The starting design was a nanobody against a nucleotidyltransferase domain-containing protein from an unclassified Nitrospira. Its CDR2 and nearby framework lay against helices of the target, while CDR3 reached the target's C-terminal tail. All structures and binding changes here were computed by a predictive model, and none was measured.

Target: MATPVTTTVDRARLTAIADRLRRDYGAARIILFGSAARDMVTAHSDIDLLVIAETRERFYERAASVLRTVRELSYGLPLAPIVLTAKELQARLDRGDQFMAEVVGTGVDL

Starting nanobody: QVQLQESGGGLVQAGGSLRLSCAASGSTISDYAAGWYRQAPGKQREFVAISDSVVTLTAGSVKGRFTISRDNAKNTVYLQMNSLEPEDTAVYYCNVNKTFQQYWGQGTQVTVSA

Folding the sequences together gives this model.
Amino acid sequence: MATPVTTTVDRARLTAIADRLRRDYGAARIILFGSAARDMVTAHSDIDLLVIAETRERFYERAASVLRTVRELSYGLPLAPIVLTAKELQARLDRGDQFMAEVVGTGVDL
Amino acid sequence: QVQLQESGGGLVQAGGSLRLSCAASGSTISDYAAGWYRQAPGKQREFVAISDSVVTLTAGSVKGRFTISRDNAKNTVYLQMNSLEPEDTAVYYCNVNKTFQQYWGQGTQVTVSA
Repeated sequence: MATPVTTTVDRARLTAIADRLRRDYGAARIILFGSAARDMVTAHSDIDLLVIAETRERFYERAASVLRTVRELSYGLPLAPIVLTAKELQARLDRGDQFMAEVVGTGVDL
Repeated sequence: QVQLQESGGGLVQAGGSLRLSCAASGSTISDYAAGWYRQAPGKQREFVAISDSVVTLTAGSVKGRFTISRDNAKNTVYLQMNSLEPEDTAVYYCNVNKTFQQYWGQGTQVTVSA
């Protein structure tokens, strides 16, 4: 009935990506959000990930580190990671960041 | 495979406390992220608190008042709710999740009277 173009093949790749991030980047939690999370049966332009990890990297270097960590698994996928520490994410939630609350509350855990 | 049963809801006056419990069966949930969500009439479901072995997140609206915890020996997740306000009135749902696998309880009603 439904054509889960992204759920069958992309689920396996996204699971492998998440496993690699937990193992090699130290990610505690990975959340799929955005258009890919809303419309799994149509084409999507980016694959948005919120990566919660303990890192001392400067904010603007973190996405590149995530992409390098999963390069072999992610070729051809338009990954768009946002990386926050748990403390940074909680601080945003404490200040009423509605975008992050929506990502955490409605995103798809990997 | 995992079945969740919430308990502990009810009617309470503003300023009071309740503790919600979510007992899991079918499989141990120690490897799962566990969370509490709520839905008030006419509103979208919102997260309340989420915890796994490393990360605990709490919605800003309940920060400092609600605390998620778990007891892995009892395969149970808790939500301690203090300083309750009428705006906390909702059906509260337990959720556990792990890599595309999600399980939900049926919900327990919490009603906070002024």

Residues are numbered sequentially along each chain, without an antibody numbering scheme. The binder's Phe47, Ile50 and Leu57 gathered around target Val104, and its Lys63 formed a salt bridge with target Asp94. In CDR3, Phe100 rested against target Arg11, Leu14, Val108 and Leu110.

## Step 1: Asn97Phe

After Asn97Phe, the binder was predicted to hold the target far more loosely than the starting design did. In CDR3, Asn97 had rested against target Asp109. A bulky, nonpolar ring probably suits that charged neighbour poorly, though the variant could not be placed reliably.

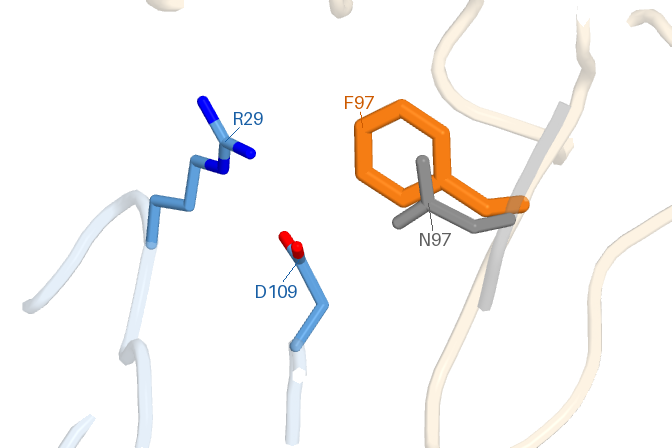
Asn97Phe beside target Arg29 and Asp109, with the old side chain gray, the new one orange and target residues blue. Here and below, any dashes link polar atoms that lie close in one sampled model; a bond that most other predictions lack is treated as absent in the text.

## Step 2: Ile50Met

In the Ile50Met variant, predicted recognition of the target was poorer. Ile50 in CDR2 had touched target Val104. Methionine is also hydrophobic, but longer and more flexible; its docking was too uncertain to show what changed.

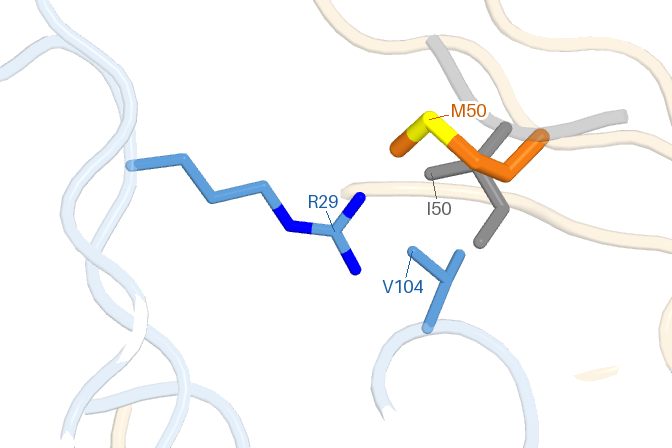
Ile50Met with target Arg29 and Val104.

## Step 3: Asp52Ser

Modelled binding, given Asp52Ser, dropped steeply. Asp52 in CDR2 had only grazed target Ala28 and Arg29. Those faint contacts do not explain so large a loss, and the serine variant found no dependable placement.

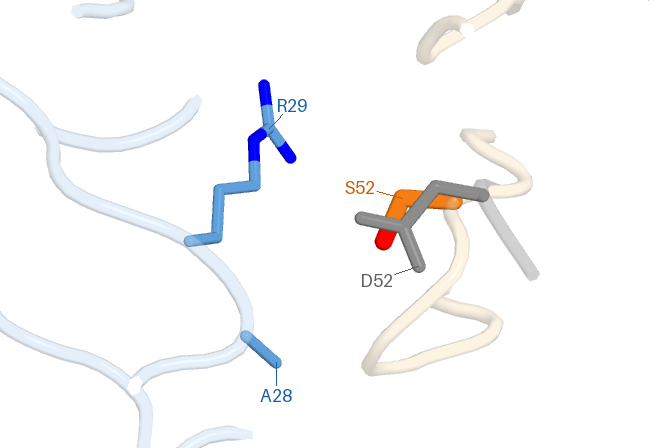
Asp52Ser, laid onto the earlier design's pose, near target Ala28 and Arg29.

## Step 4: Asp52Lys

After Asp52Lys, the binder was expected to grip more tightly than the running best. Where aspartate had hardly engaged, lysine lay along target Arg29, formed a salt bridge with Asp109 and hydrogen-bonded to the Leu110 backbone. Its reach and charge apparently outweighed the nearby positive charge of target Arg22. This swap was carried forward.

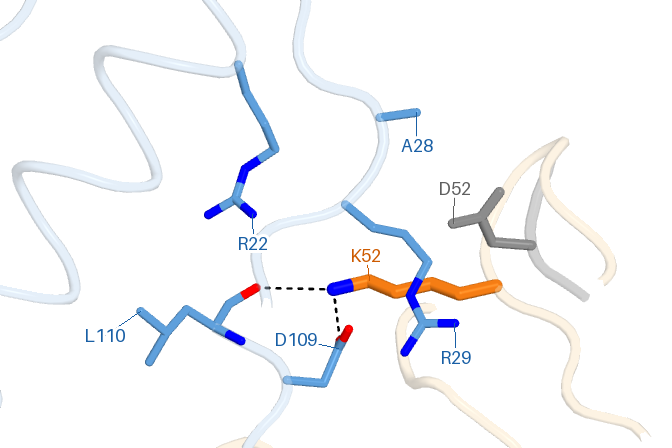
Asp52Lys among target Arg22, Ala28, Arg29, Asp109 and Leu110.

## Step 5: Ile50Gln

With Ile50Gln, computed recognition was poorer. Glutamine traded hydrophobic contact with target Val104 for hydrogen bonds to Arg29 and the Val104 backbone, while binder Phe47 lost touch with target Leu93. These neutral hydrogen bonds seemingly did not repay the lost packing.

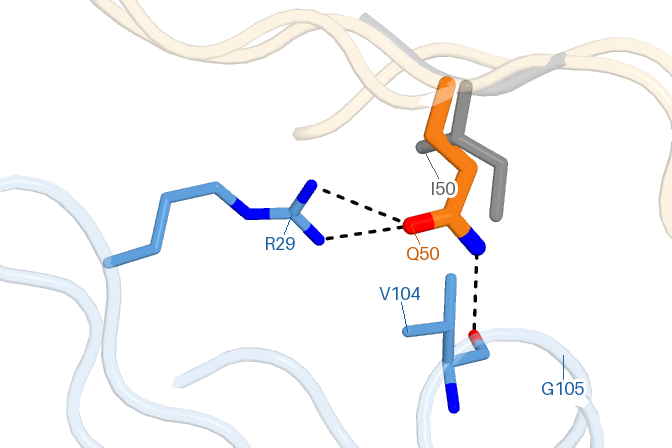
Ile50Gln with target Arg29, Val104 and Gly105.

## Step 6: Leu57Ala

Predicted binding fell sharply with Leu57Ala. In CDR2, Leu57 had nestled against target Leu89, Leu93 and Val104. Alanine is probably too short to cover this hydrophobic patch, and the model could not settle on a complex.

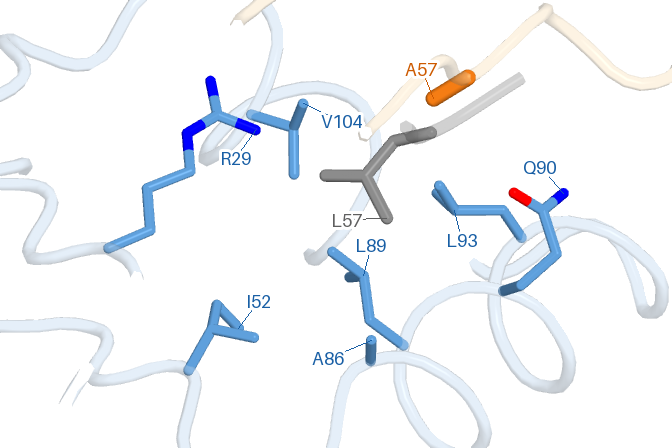
Leu57Ala facing target Leu89, Leu93, Val104 and their neighbours.

## Step 7: Thr58Tyr + Gln102Arg

After Thr58Tyr + Gln102Arg, the binder's modelled hold was tighter. Tyr58 in CDR2 kept threonine's backbone hydrogen bond to target Gln90. In CDR3, Gln102 had only brushed the target, whereas arginine leaned on Thr106 and hydrogen-bonded to the backbone of Gly105 and Gly107. Arginine suits the exposed carbonyls at a helix end, but neither swap was tested alone. Both joined the running best, although binder Lys52 lost its salt bridge.

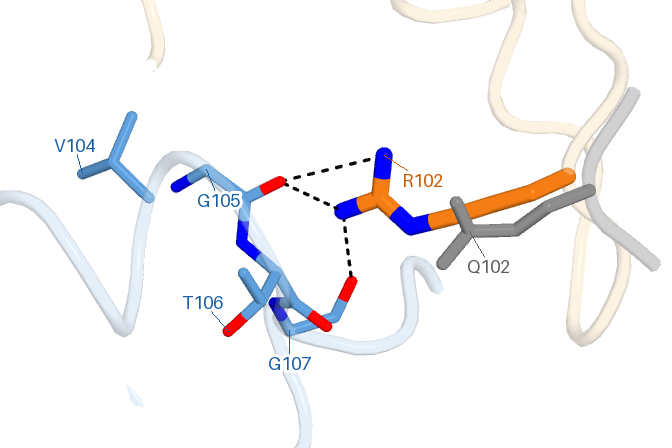
Gln102Arg beside target Val104, Gly105, Thr106 and Gly107.

## Step 8: Ala33Trp + Val55Met

In the Ala33Trp + Val55Met variant, predicted recognition declined. Ala33 in CDR1 had barely reached target Arg29 and Asp109; tryptophan pressed on Arg29. Met55 in CDR2 added target Ala28 to valine's contacts with Ile52 and Ala86. However, binder Lys52 left Arg29 and binder Leu57 left Val104, suggesting that the added bulk disturbed useful contacts.

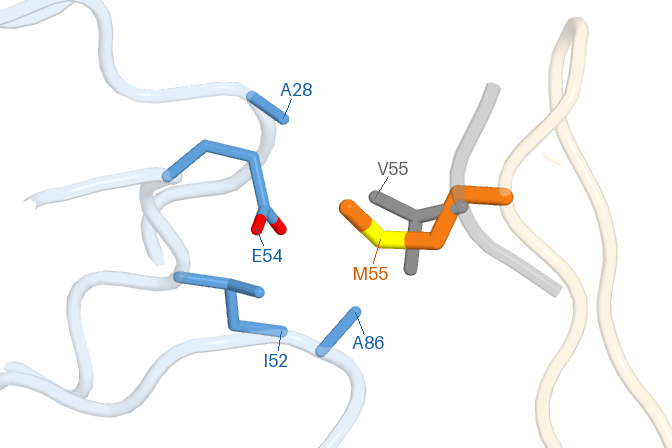
Val55Met with target Ala28, Ile52, Glu54 and Ala86.

## Step 9: Phe100Asn + Arg102Lys

Computed binding, given Phe100Asn + Arg102Lys, dropped heavily. Asparagine gave up the ring's packing against target Arg11, Leu14, Val108 and Leu110, along with a backbone hydrogen bond to Asp109. Lysine kept the positive charge but lost arginine's hydrogen bonds to target Gly105 and Gly107. Either loss could have been costly.

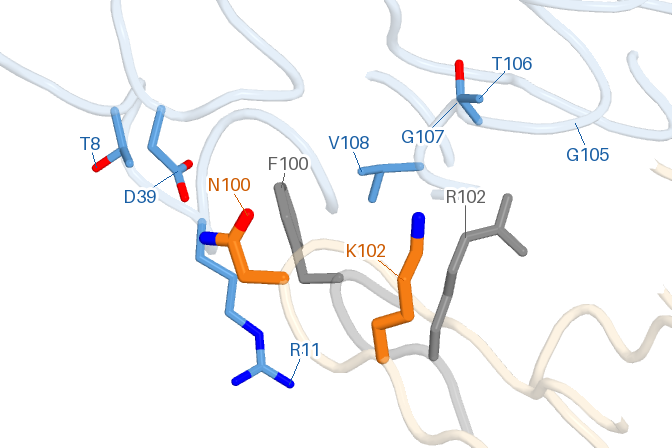
Phe100Asn + Arg102Lys near target Arg11, Asp39 and Gly105 through Val108.

## Step 10: Val55Ile

After Val55Ile, the binder was predicted to hold on about as tightly as the running best. Isoleucine kept target Ile52 and Ala86 and reached Ala28, while binder Asn97 lost a hydrogen bond to target Asp109. The extra carbon seemed tolerated without benefit, and valine stayed.

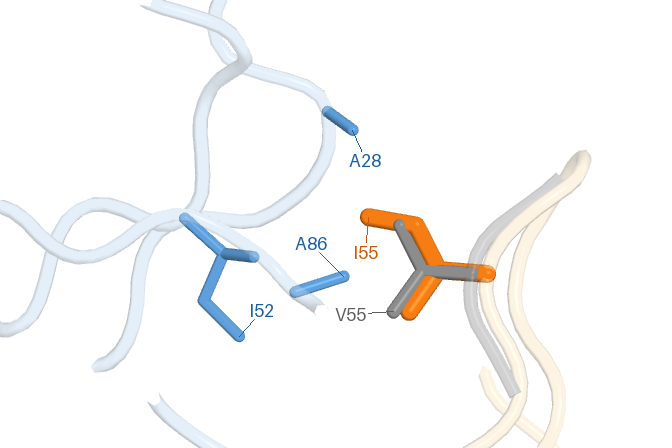
Val55Ile against target Ala28, Ile52 and Ala86.

## Step 11: Val55Pro + Thr99Phe

With Val55Pro + Thr99Phe, modelled recognition was much poorer. Proline kept valine's contacts and added target Arg29. In CDR3, Thr99 had touched target Leu110; phenylalanine also reached Arg11 and Leu14, where binder Phe100 had been sitting. Crowding there or a stiffened CDR2 might be responsible, but the added contacts alone do not explain the decline.

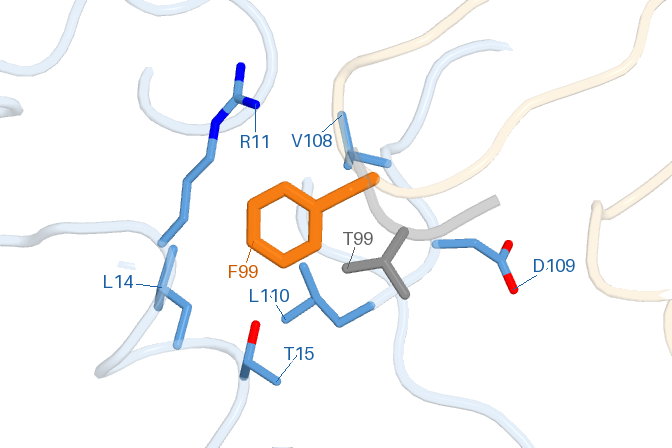
Thr99Phe among target Arg11, Leu14, Thr15, Val108, Asp109 and Leu110.

## Step 12: Ile50Asp

Predicted binding rose with Ile50Asp. Aspartate gave up contact with target Val104 and formed a salt bridge with Arg29, and binder Lys52 regained its bridge to target Asp109. Since methionine and glutamine had both done worse than isoleucine, the negative charge was probably what helped. This became the running best.

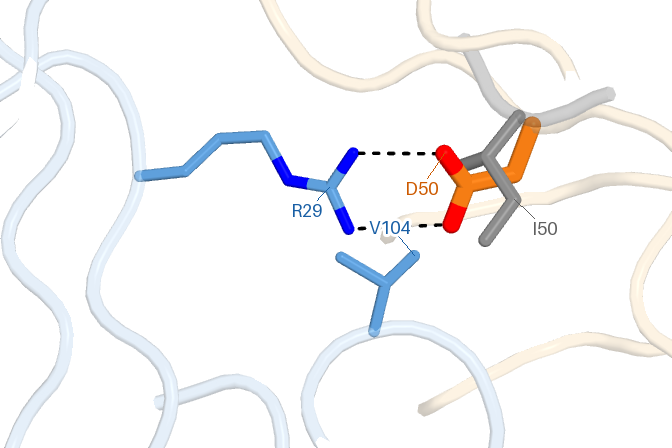
Ile50Asp with target Arg29 and Val104.

## Step 13: Val55Gln + Arg102Thr

After Val55Gln + Arg102Thr, the binder's expected grip was far looser. Glutamine kept target Arg29 and Ile52 but lost Ala86. Threonine made no lasting contact, abandoning arginine's hydrogen bonds to the backbone of target Val104, Gly105 and Gly107. Its short reach is a plausible cause, though the two swaps cannot be separated.

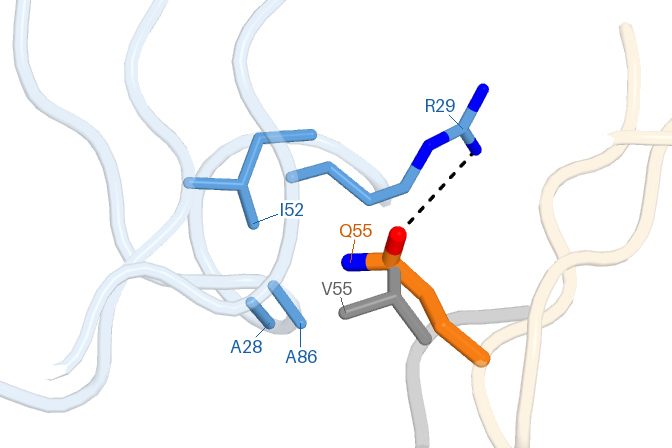
Val55Gln near target Ala28, Arg29, Ile52 and Ala86.

## Step 14: Val54Asn + Val55Ile

In the Val54Asn + Val55Ile variant, computed recognition was poorer. Val54 in CDR2 had skimmed target Ala28, and asparagine found no stable partner. Ile55 gained target Ala28 but lost Ile52. Isoleucine's earlier neutrality casts suspicion on asparagine, but that test used a different background.

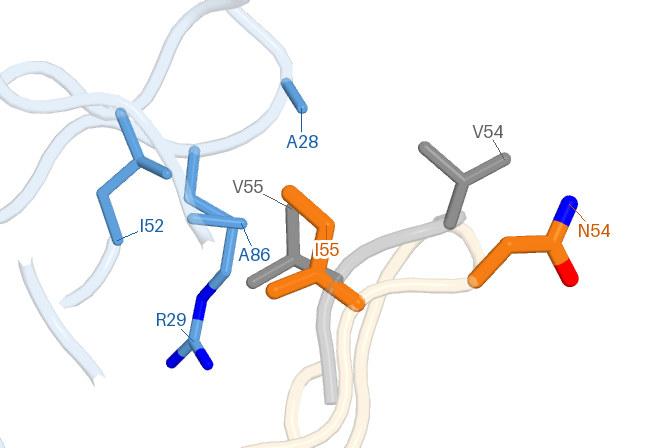
Val54Asn + Val55Ile beside target Ala28, Arg29, Ile52 and Ala86.

## Step 15: Ala33Pro

Modelled binding, given Ala33Pro, dropped. Proline kept alanine's contact with target Asp109 and added Arg29. Yet binder Lys52 and Asn97 lost hydrogen bonds to the backbone of target Leu110 and Asp109, respectively, so the rigid ring may have shifted its neighbours.

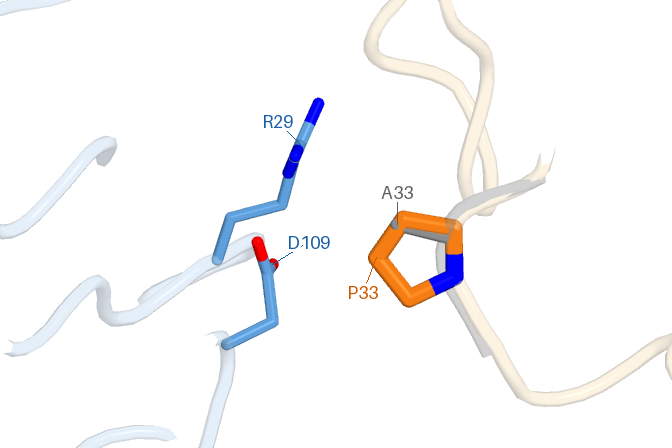
Ala33Pro with target Arg29 and Asp109.

## Step 16: Asp50Ser + Asn97Tyr

After Asp50Ser + Asn97Tyr, the binder was predicted to hold on much more loosely. Serine reduced the salt bridge with target Arg29 to a hydrogen bond. Tyrosine lay against target Val108 and Asp109 but lost asparagine's hydrogen bonds to the Gly107 and Asp109 backbone, and binder Lys52 lost its salt bridge. Both swaps plausibly weakened the polar network.

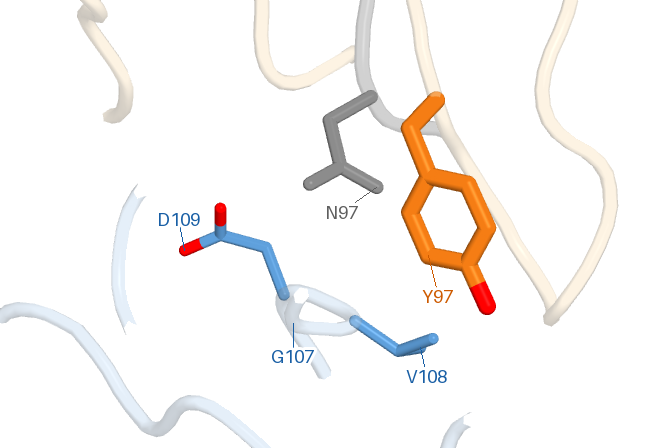
Asn97Tyr beside target Gly107, Val108 and Asp109.

## The resulting design

The best design came from step 12 and combined Ile50Asp + Asp52Lys + Thr58Tyr + Gln102Arg. Its predicted binding was far better than the starting design's, with a confidently modelled interface.

Final nanobody: QVQLQESGGGLVQAGGSLRLSCAASGSTISDYAAGWYRQAPGKQREFVADSKSVVTLYAGSVKGRFTISRDNAKNTVYLQMNSLEPEDTAVYYCNVNKTFQRYWGQGTQVTVSA

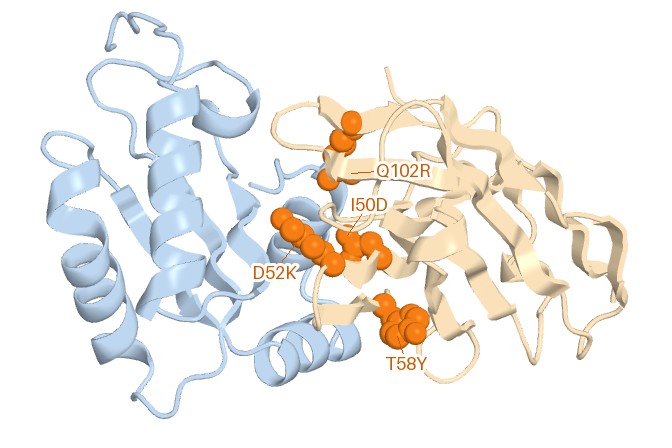
The whole final complex, with the target pale blue, the binder pale orange and the side chains changed from the start as orange spheres.

The predictions favored complementary charges in CDR2: an acid at binder position 50 for target Arg29, and a long, basic side chain at 52 for target Asp109. They also favored leucine at 57 over target Leu89, Leu93 and Val104, and a small residue at 33. In CDR3, the best designs kept asparagine at 97 along the tail's backbone, phenylalanine at 100 against target Leu14, Val108 and Leu110, and arginine at 102 at the helix end, although 100 and 102 were only ever changed alongside other positions.

The predictions argued against aromatic rings at 97, trimming Leu57, serine at 52, proline at 33, and methionine or glutamine at 50. Valine was sufficient at 55, and simply adding bulk to touch more of the target brought no predicted gain.